Engineer: The antibody Fv covers a patch of helices, strands and loops, rich in tyrosines, on a PARP catalytic domain-containing protein from stony corals (Scleractinia).

Target: MKGGHQYHRPYGWNRIALKVVRKFGYNEWLGPNGIRTEGAPNEWAVSYHGTAIENADKIIKEGYKPGPRAAYGKGIYSSPNIEMVENHYAQQFDHKGKRYLIAFQNRVNPDRIKIISAEKTGVGADYWLTQKGEIRPYGVLIKEVK

Starting Fv: VH: QVQLQESGPGLVKPSETLSLTCTVSGGSISSSSYSWGWIRQPPGKGLEWIGSINYKGATSYNPSLKSRVTISVDTSKNQFSLKMNSMTAADTAVYYCARLRFVAENIDYFPLIQYFDYWGQGTLVTVSS VL: QSALTQPPSVSGAPGQRVAISCTGSSANIGDGNYVHWYQQLPRTAPKLLIYGNNKRPSGVPDRFSGSQSGTSASLVITGLQPEDEADYFCQSSDYTRGRKVFGTGTKVTVL

Predicted starting complex, target first:
Amino acid sequence: MKGGHQYHRPYGWNRIALKVVRKFGYNEWLGPNGIRTEGAPNEWAVSYHGTAIENADKIIKEGYKPGPRAAYGKGIYSSPNIEMVENHYAQQFDHKGKRYLIAFQNRVNPDRIKIISAEKTGVGADYWLTQKGEIRPYGVLIKEVK
Amino acid sequence: QVQLQESGPGLVKPSETLSLTCTVSGGSISSSSYSWGWIRQPPGKGLEWIGSINYKGATSYNPSLKSRVTISVDTSKNQFSLKMNSMTAADTAVYYCARLRFVAENIDYFPLIQYFDYWGQGTLVTVSS
Amino acid sequence: QSALTQPPSVSGAPGQRVAISCTGSSANIGDGNYVHWYQQLPRTAPKLLIYGNNKRPSGVPDRFSGSQSGTSASLVITGLQPEDEADYFCQSSDYTRGRKVFGTGTKVTVL
């Protein structure tokens, strides 16, 4: 559990942690003193976001931007379910003859999530809708395909 | 090539439970890329979505039918099933199973595009006393 | 339950153009709600014809095209052929209610 929501550990992925400490101010959203602990007060929840490798640098430098429109409202969409993101949103890229998937791991303000339940989404997972500033990229996930 | 085939009784008495099975061949029901759905069509009428299930058992139901519908999956048999309680004459229809495909739009991370790309041939279920 | 509205029938002579409308609401067409089209030949199962508003699966002739504007969608058949005589259904999702919604259906008659 992270921020009162189930934490879906990204098994099989390698995480490259982003330098987030000074970019978003103090670390209370990671837990007390910036230490990642389950159930800590004010700890932010964890979600995942698919992207193309060519967009990753922009997201790292500038953060997320809301899309122009979406069925459940304008904002930044993500999902707590890494498996759904892997299956449908993570894009492949080639590096040195091997194929990889890329995704972002995020921290999300649990007090500001609009949850669209899995039954309504129809994809076997929840969507989380948040506004700018309530979701922050935390790490880049890389998984070898094959 | 993926093929779907419905099986089950063609006649059900009023108030009883319909039980149908869809057998998937030419592909695996355990694919994380797809879900599996049931759609029905009363004779001479339009199509109505009943519900869908993925290989892990996550379901989505038409809210108007949800109280009497159960969809299940058996990955070892490459099959998924429909149970519908309290059948009435209004439930007389051809019942189809179909594969639900998902596509992400490349510019947005938001609801997947969802459509039925392969259909079974259908089985007529008549509800009659 | 809720259905997308289609005309009950349209007709045309061989070689002509027909269009089939599919009318919905902001809850089920537009703003990320895509429209798909199915062809149902007599006494057969539906077959996917168009997905994602305007995309043809492999094997569907290019005389079939789809479009979406506002809360409506359209399927156009050009160069109408005798084998195009069938029922046509649009389909979308009503994300607010968590359901997939089909149109009322349109019978295309080739004169």
């Amino acid at each position: 559990m992270k921020g009162g929501h189930q934490y879906h550990r990204p098994y099989g992925w390698n995480r490259i942690a982003l330098k987030v400490v000074r970019k978003f101010g103090y670390n209370e959203w990671l837990g007390p003193n910036g230490i990642r602990t389950e159930g800590a007060p004010n700890e932010w929840a964890v979600s995942y976001h698919g992207t193309a490798i060519e967009n990753a640098d922009k997201i790292i430098k500038e953060g997320y931007k809301p899309g122009p429109r979406a069925a459940y409202g304008k904002g930044i969409y993500s999902s707590p379910n890494i498996e759904m993101v892997e299956n449908h949103y993570a894009q492949q890229f080639d590096h040195k003859g091997k194929r990889y998937l890329i995704a972002f791991q995020n921290r999300v303000n649990p007090d500001r999530i609009k949850i669209i339940s899995a039954e309504k989404t129809g994809v076997g997972a929840d969507y989380w809708l948040t506004q700018k500033g309530e979701i922050r990229p935390y790490g880049v996930l890389i998984k070898e395909v094959k | 090539q993926v093929q779907l085939q419905e099986s089950g009784p063609g006649l059900v008495k009023p108030s009883e439970t319909l039980s149908l099975t869809c057998t998937v061949s030419g592909g695996s029901i355990s694919s994380s890329s797809y879900s599996w759905g049931w759609i029905r069509q009363p004779p001479g009428k339009g199509l109505e979505w009943i519900g869908s299930i993925n290989y892990k058992g996550a379901t989505s139901y038409n809210p108007s039918l949800k109280s009497r519908v159960t969809i299940s999956v058996d990955t070892s048999k490459n099959q998924f099933s429909l149970k519908m309680n309290s059948m009435t004459a209004a439930d007389t229809a051809v019942y189809y199973c179909a594969r639900l495909r998902f596509v992400a739009e490349n510019i947005d991370y938001f609801p997947l595009i969802q459509y039925f790309d392969y259909w079974g041939q259908g089985t007529l279920v008549t509800v009659s006393s | 339950q809720s259905a997308l509205t289609q005309p009950p029938s349209v007709s045309g002579a061989p070689g002509q153009r027909v269009a089939i409308s599919c009318t919905g609401s902001s809850a089920n067409i537009g703003d990320g709600n895509y429209v798909h089209w199915y062809q149902q030949l007599p006494r057969t199962a539906p077959k996917l014809l168009i997905y994602g508003n305007n995309k043809r699966p492999s094997g569907v002739p290019d005389r079939f095209s789809g479009s979406q504007s506002g809360t409506s969608a359209s399927l156009v058949i050009t160069g109408l052929q005798p084998e195009d005589e069938a029922d046509y259904f649009c389909q979308s999702s009503d994300y607010t209610r968590g359901r997939k919604v089909f149109g009322t259906g349109t019978k295309v008659t080739v004169l």

How do they meet?

Analyst: Mainly through heavy CDR3, which lies against the target's Tyr72, Tyr77, His88, Tyr89 and Tyr127. Every structure and binding change here is a computed prediction rather than an observation. Numbering runs sequentially along each chain; binder residues are marked heavy or light, and unmarked ones are the target's.

Engineer: What comes of the first step, heavy S32R+I107P+Q114R?

Analyst: It is a predicted gain and becomes the incumbent, the design to build on and beat. Heavy Arg32 keeps serine's hydrogen bond to Asn87 and adds a salt bridge with Glu86. Heavy Pro107 rests against Thr51, Tyr89 and Gln91, where isoleucine has no settled contact, and heavy Arg114 adds a hydrogen bond to Tyr127. Their contributions cannot be separated.

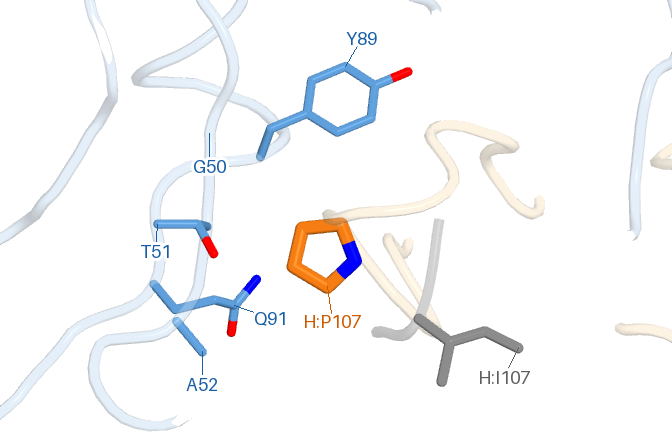
Heavy I107P near Thr51, Tyr89 and Gln91, old binder overlaid on the new pose, with the old side chain gray, the new orange and target residues blue. Here and below, any dashes link polar atoms that lie close in one sampled model; the text counts only contacts that most of the models share.

Engineer: And adding heavy S35F with light Y95S?

Analyst: The pair is expected to help, and both edits stay. Heavy Phe35 reaches Val123, which serine does not, plausibly burying nonpolar surface. Light Ser95 keeps tyrosine's contacts with Ala71 and Tyr72 while hydrogen bonding to the Ala71 backbone.

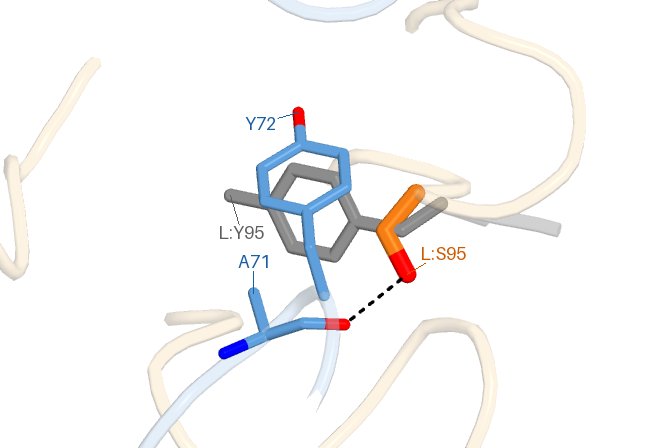
Light Y95S beside Ala71 and Tyr72.

Engineer: What about heavy A104V+Y109L with light G98K?

Analyst: A large predicted loss, so the incumbent stands. Heavy Tyr109 spans Pro66, Gly67 and Pro68, whereas leucine meets only Pro68, suggesting this loop suits a broad ring. Heavy Val104 still touches Tyr89 and light Lys98 meets Lys120, but heavy Asp108 loses its backbone hydrogen bond to His49.

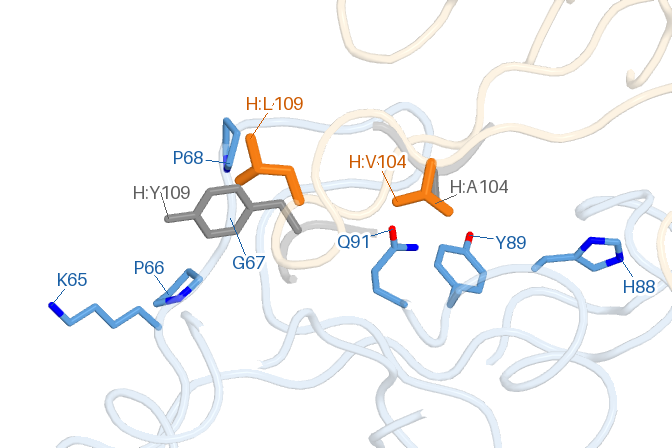
Heavy Y109L+A104V with Pro66, Gly67, Pro68 and Tyr89.

Engineer: How does heavy S33D+F110L fare?

Analyst: It is predicted to bind worse and is dropped. Heavy Phe110 nestles among Tyr77, Ser78, Tyr89 and Tyr127; leucine merely grazes Tyr89, losing the backbone hydrogen bond there. Heavy position 33 stays peripheral, so lost aromatic packing seems the likelier cause.

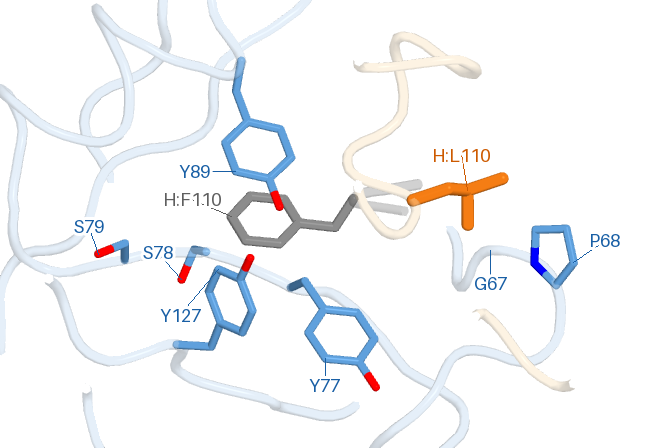
Heavy F110L among Tyr77, Ser78, Tyr89 and Tyr127.

Engineer: And heavy R32Y+P107K with light S95D?

Analyst: That makes a much poorer predicted binder than the incumbent. Heavy Tyr32 lies against Glu83, Met84 and Asn87 but forfeits the Glu86 salt bridge. Heavy Lys107 bonds to the His88 backbone but leaves Thr51, and light Asp95 loses the Ala71 hydrogen bond. Any of these could matter.

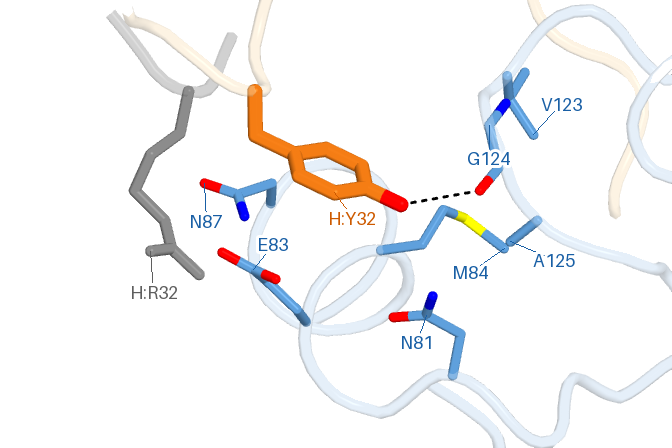
Heavy R32Y near Glu83, Met84, Asn87 and Gly124.

Engineer: What does heavy N106D+D108L+P111L do?

Analyst: It is predicted to boost binding and becomes the incumbent. Heavy Leu108 trades aspartate's hydrogen bonds to Thr51 and Asn55 for nonpolar contact with Ile59, which may suit that helix better. Heavy Leu111 reaches Arg69, whereas proline only brushes Tyr89; heavy position 106 remains without a steady partner. Nearby, heavy Glu105 gains a salt bridge with Arg69, and heavy Pro107 and Phe110 both engage His49.

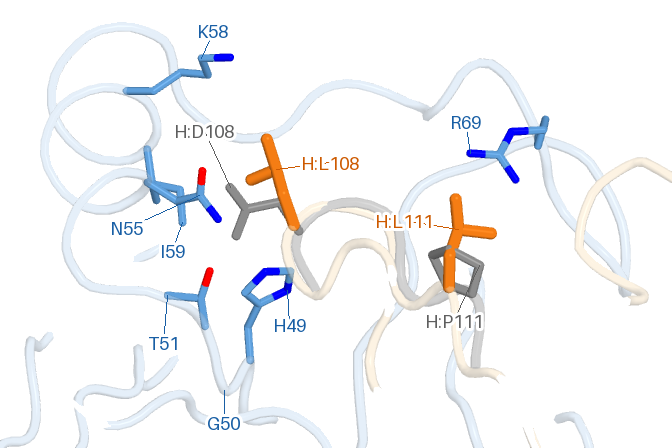
Heavy D108L+P111L with His49, Asn55, Ile59 and Arg69.

Engineer: Next, heavy Y55D with light G32R+Y34N?

Analyst: This step is expected to hurt and is set aside. Light Arg32 leans on Arg69, putting like charges together, while light Asn34 lacks tyrosine's hydrogen bond to it. Heavy Asp55 finds no lasting contact, and heavy Arg32 loses its bonds to Glu86 and Asn87.

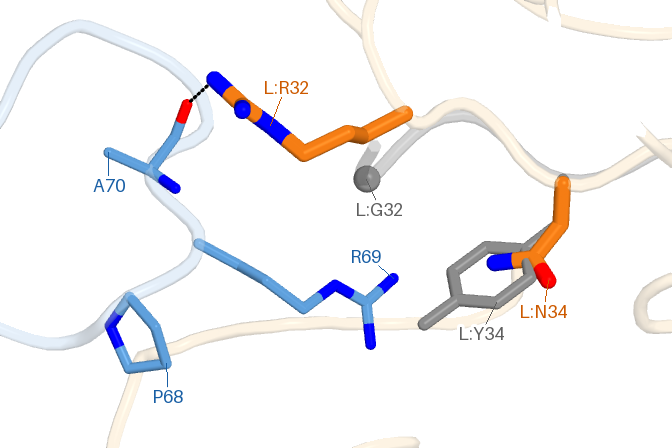
Light G32R+Y34N near Pro68, Arg69 and Ala70, old binder overlaid on the new pose.

Engineer: How about heavy S33P+F35Y+F110L?

Analyst: It is predicted to diminish binding sharply. Heavy Tyr35 adds hydrogen bonds to the Val123 and Gly124 backbone, and heavy Pro33 stays marginal. Heavy Leu110 keeps most of phenylalanine's partners but misses Tyr127. Hydrogen bonds to Asn87 and Arg69 also disappear, though the contacts hardly explain so large a drop.

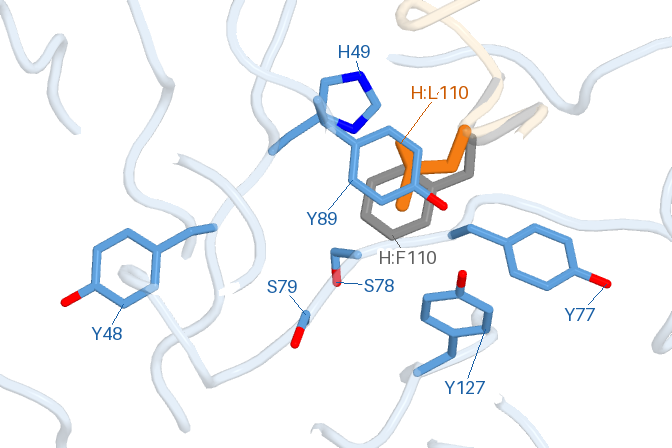
Heavy F110L with His49, Tyr77, Tyr89 and Tyr127.

Engineer: And heavy K56Y+F102T?

Analyst: A predicted loss. Heavy Tyr56 swaps lysine's salt bridge with Glu83 for packing and a hydrogen bond to the Gly124 backbone. The smaller heavy Thr102 keeps His88 but lets go of Val123. Either lost charge pairing or reduced nonpolar cover could be responsible.

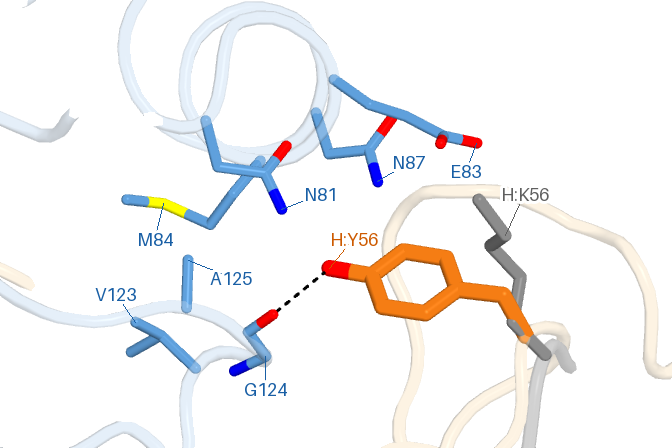
Heavy K56Y beside Glu83 and Gly124.

Engineer: What follows from heavy R32T+A104Y with light G98D?

Analyst: It is predicted to bind far worse. Heavy Thr32 holds Asn87 but cannot form the Glu86 salt bridge. Heavy Tyr104 extends to Gln91 while heavy Pro107 slips off Tyr89, perhaps through crowding. Light Asp98 settles against Lys120, which glycine only skims.

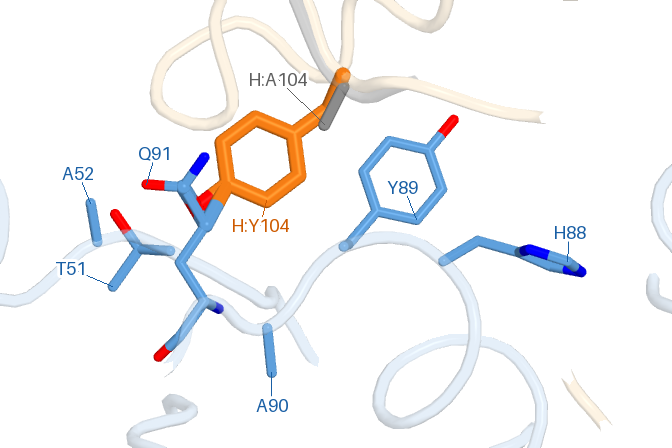
Heavy A104Y near Tyr89 and Gln91.

Engineer: And the step to heavy A58T+P107Y?

Analyst: It is expected to hurt badly. Heavy Thr58 makes closer contact with Gly124. Heavy Tyr107 keeps proline's packing partners but loses the backbone hydrogen bond to His49, and light Ser95 parts from Ala71. Proline's rigidity may help shape the loop.

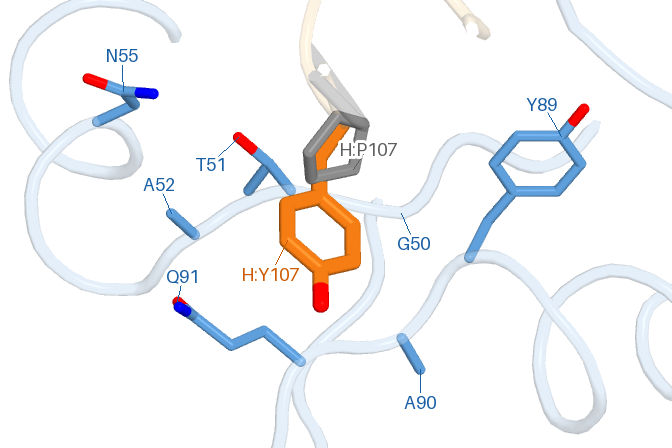
Heavy P107Y against Thr51, Tyr89 and Gln91.

Engineer: What of heavy L108I with light G32R+Y34P?

Analyst: The result is a poorer predicted binder. Heavy Ile108 keeps leucine's contacts and adds Lys58, and light Arg32 engages Pro68 and Arg69. Light Pro34, however, has no hydroxyl to bond with Arg69, which may outweigh those additions.

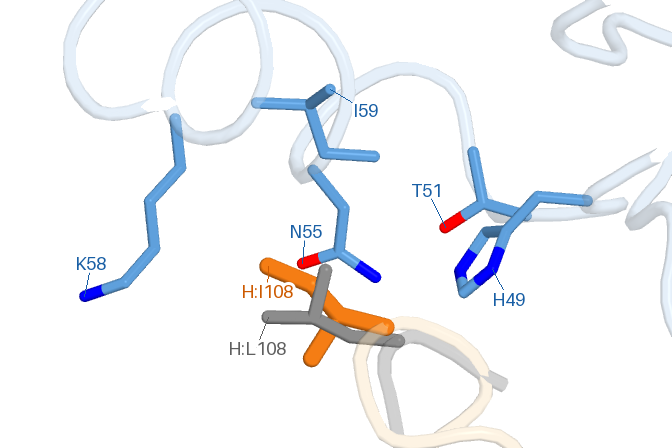
Heavy L108I beside Asn55, Lys58 and Ile59.

Engineer: How does heavy F110L do with light Y34T?

Analyst: The predicted loss is large. Heavy Leu110 retains only Tyr77 and Tyr89, and light Thr34 gives up Arg69. Every step with this leucine loses the ring's Tyr127 contact and is predicted to bind worse, although none isolates the edit.

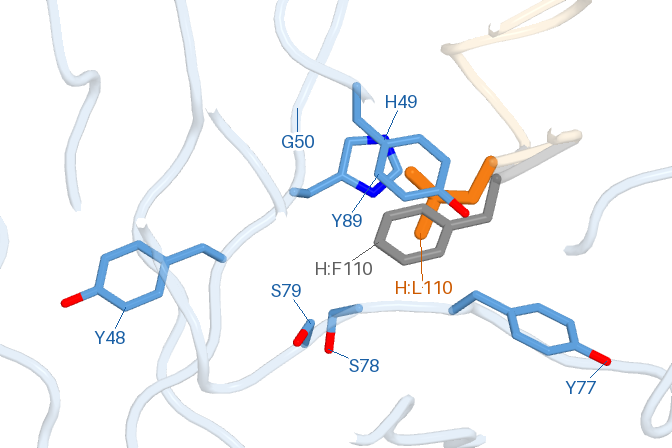
Heavy F110L near His49, Tyr77, Ser78 and Tyr89.

Engineer: And heavy P107G with light Y34N?

Analyst: Together they are predicted to diminish binding. Heavy Gly107 makes backbone hydrogen bonds to His49 and Thr51 but lacks proline's ring to press against Thr51, Tyr89 and Gln91. Light Asn34, shorter than tyrosine, scarcely reaches Arg69.

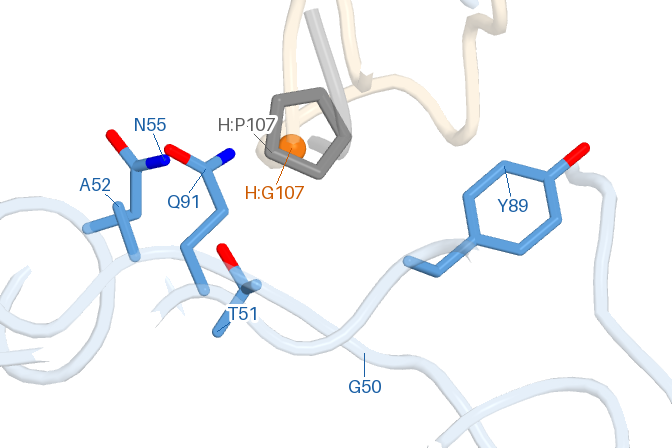
Heavy P107G with Thr51, Tyr89 and Gln91.

Engineer: Which design comes out best overall?

Analyst: The incumbent from step six, carrying heavy S32R+S35F+N106D+I107P+D108L+P111L+Q114R and light Y95S. It is predicted to bind far better than the start, with a confidently modelled interface.

Final Fv: VH: QVQLQESGPGLVKPSETLSLTCTVSGGSISSRSYFWGWIRQPPGKGLEWIGSINYKGATSYNPSLKSRVTISVDTSKNQFSLKMNSMTAADTAVYYCARLRFVAEDPLYFLLIRYFDYWGQGTLVTVSS VL: QSALTQPPSVSGAPGQRVAISCTGSSANIGDGNYVHWYQQLPRTAPKLLIYGNNKRPSGVPDRFSGSQSGTSASLVITGLQPEDEADYFCQSSDSTRGRKVFGTGTKVTVL

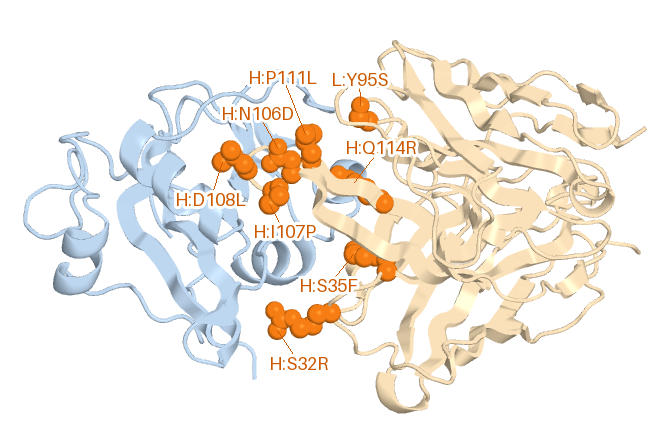
The final complex, target pale blue and binder pale orange, with side chains that differ from the start as orange spheres.

Engineer: So what does this target want?

Analyst: The predictions favor a heavy CDR3 built around rings and nonpolar side chains: heavy Phe110 in the tyrosine cluster, heavy Tyr109 across Pro66 to Pro68, heavy Pro107 and Leu108 with their backbones bonded to His49, and heavy Phe102 joining CDR1's Phe35 over Val123.

Around that core they favor complementary polar groups: heavy Arg32 and Lys56 facing Glu86 and Glu83, heavy Arg114 reaching Tyr127, heavy Glu105 and light Tyr34 holding Arg69, and a small light Ser95 at Ala71. Since the edits come in groups, each preference is an inference. The predictions argue against shrinking those aromatics, replacing heavy Pro107, putting arginine beside Arg69, or trading salt bridges for extra packing.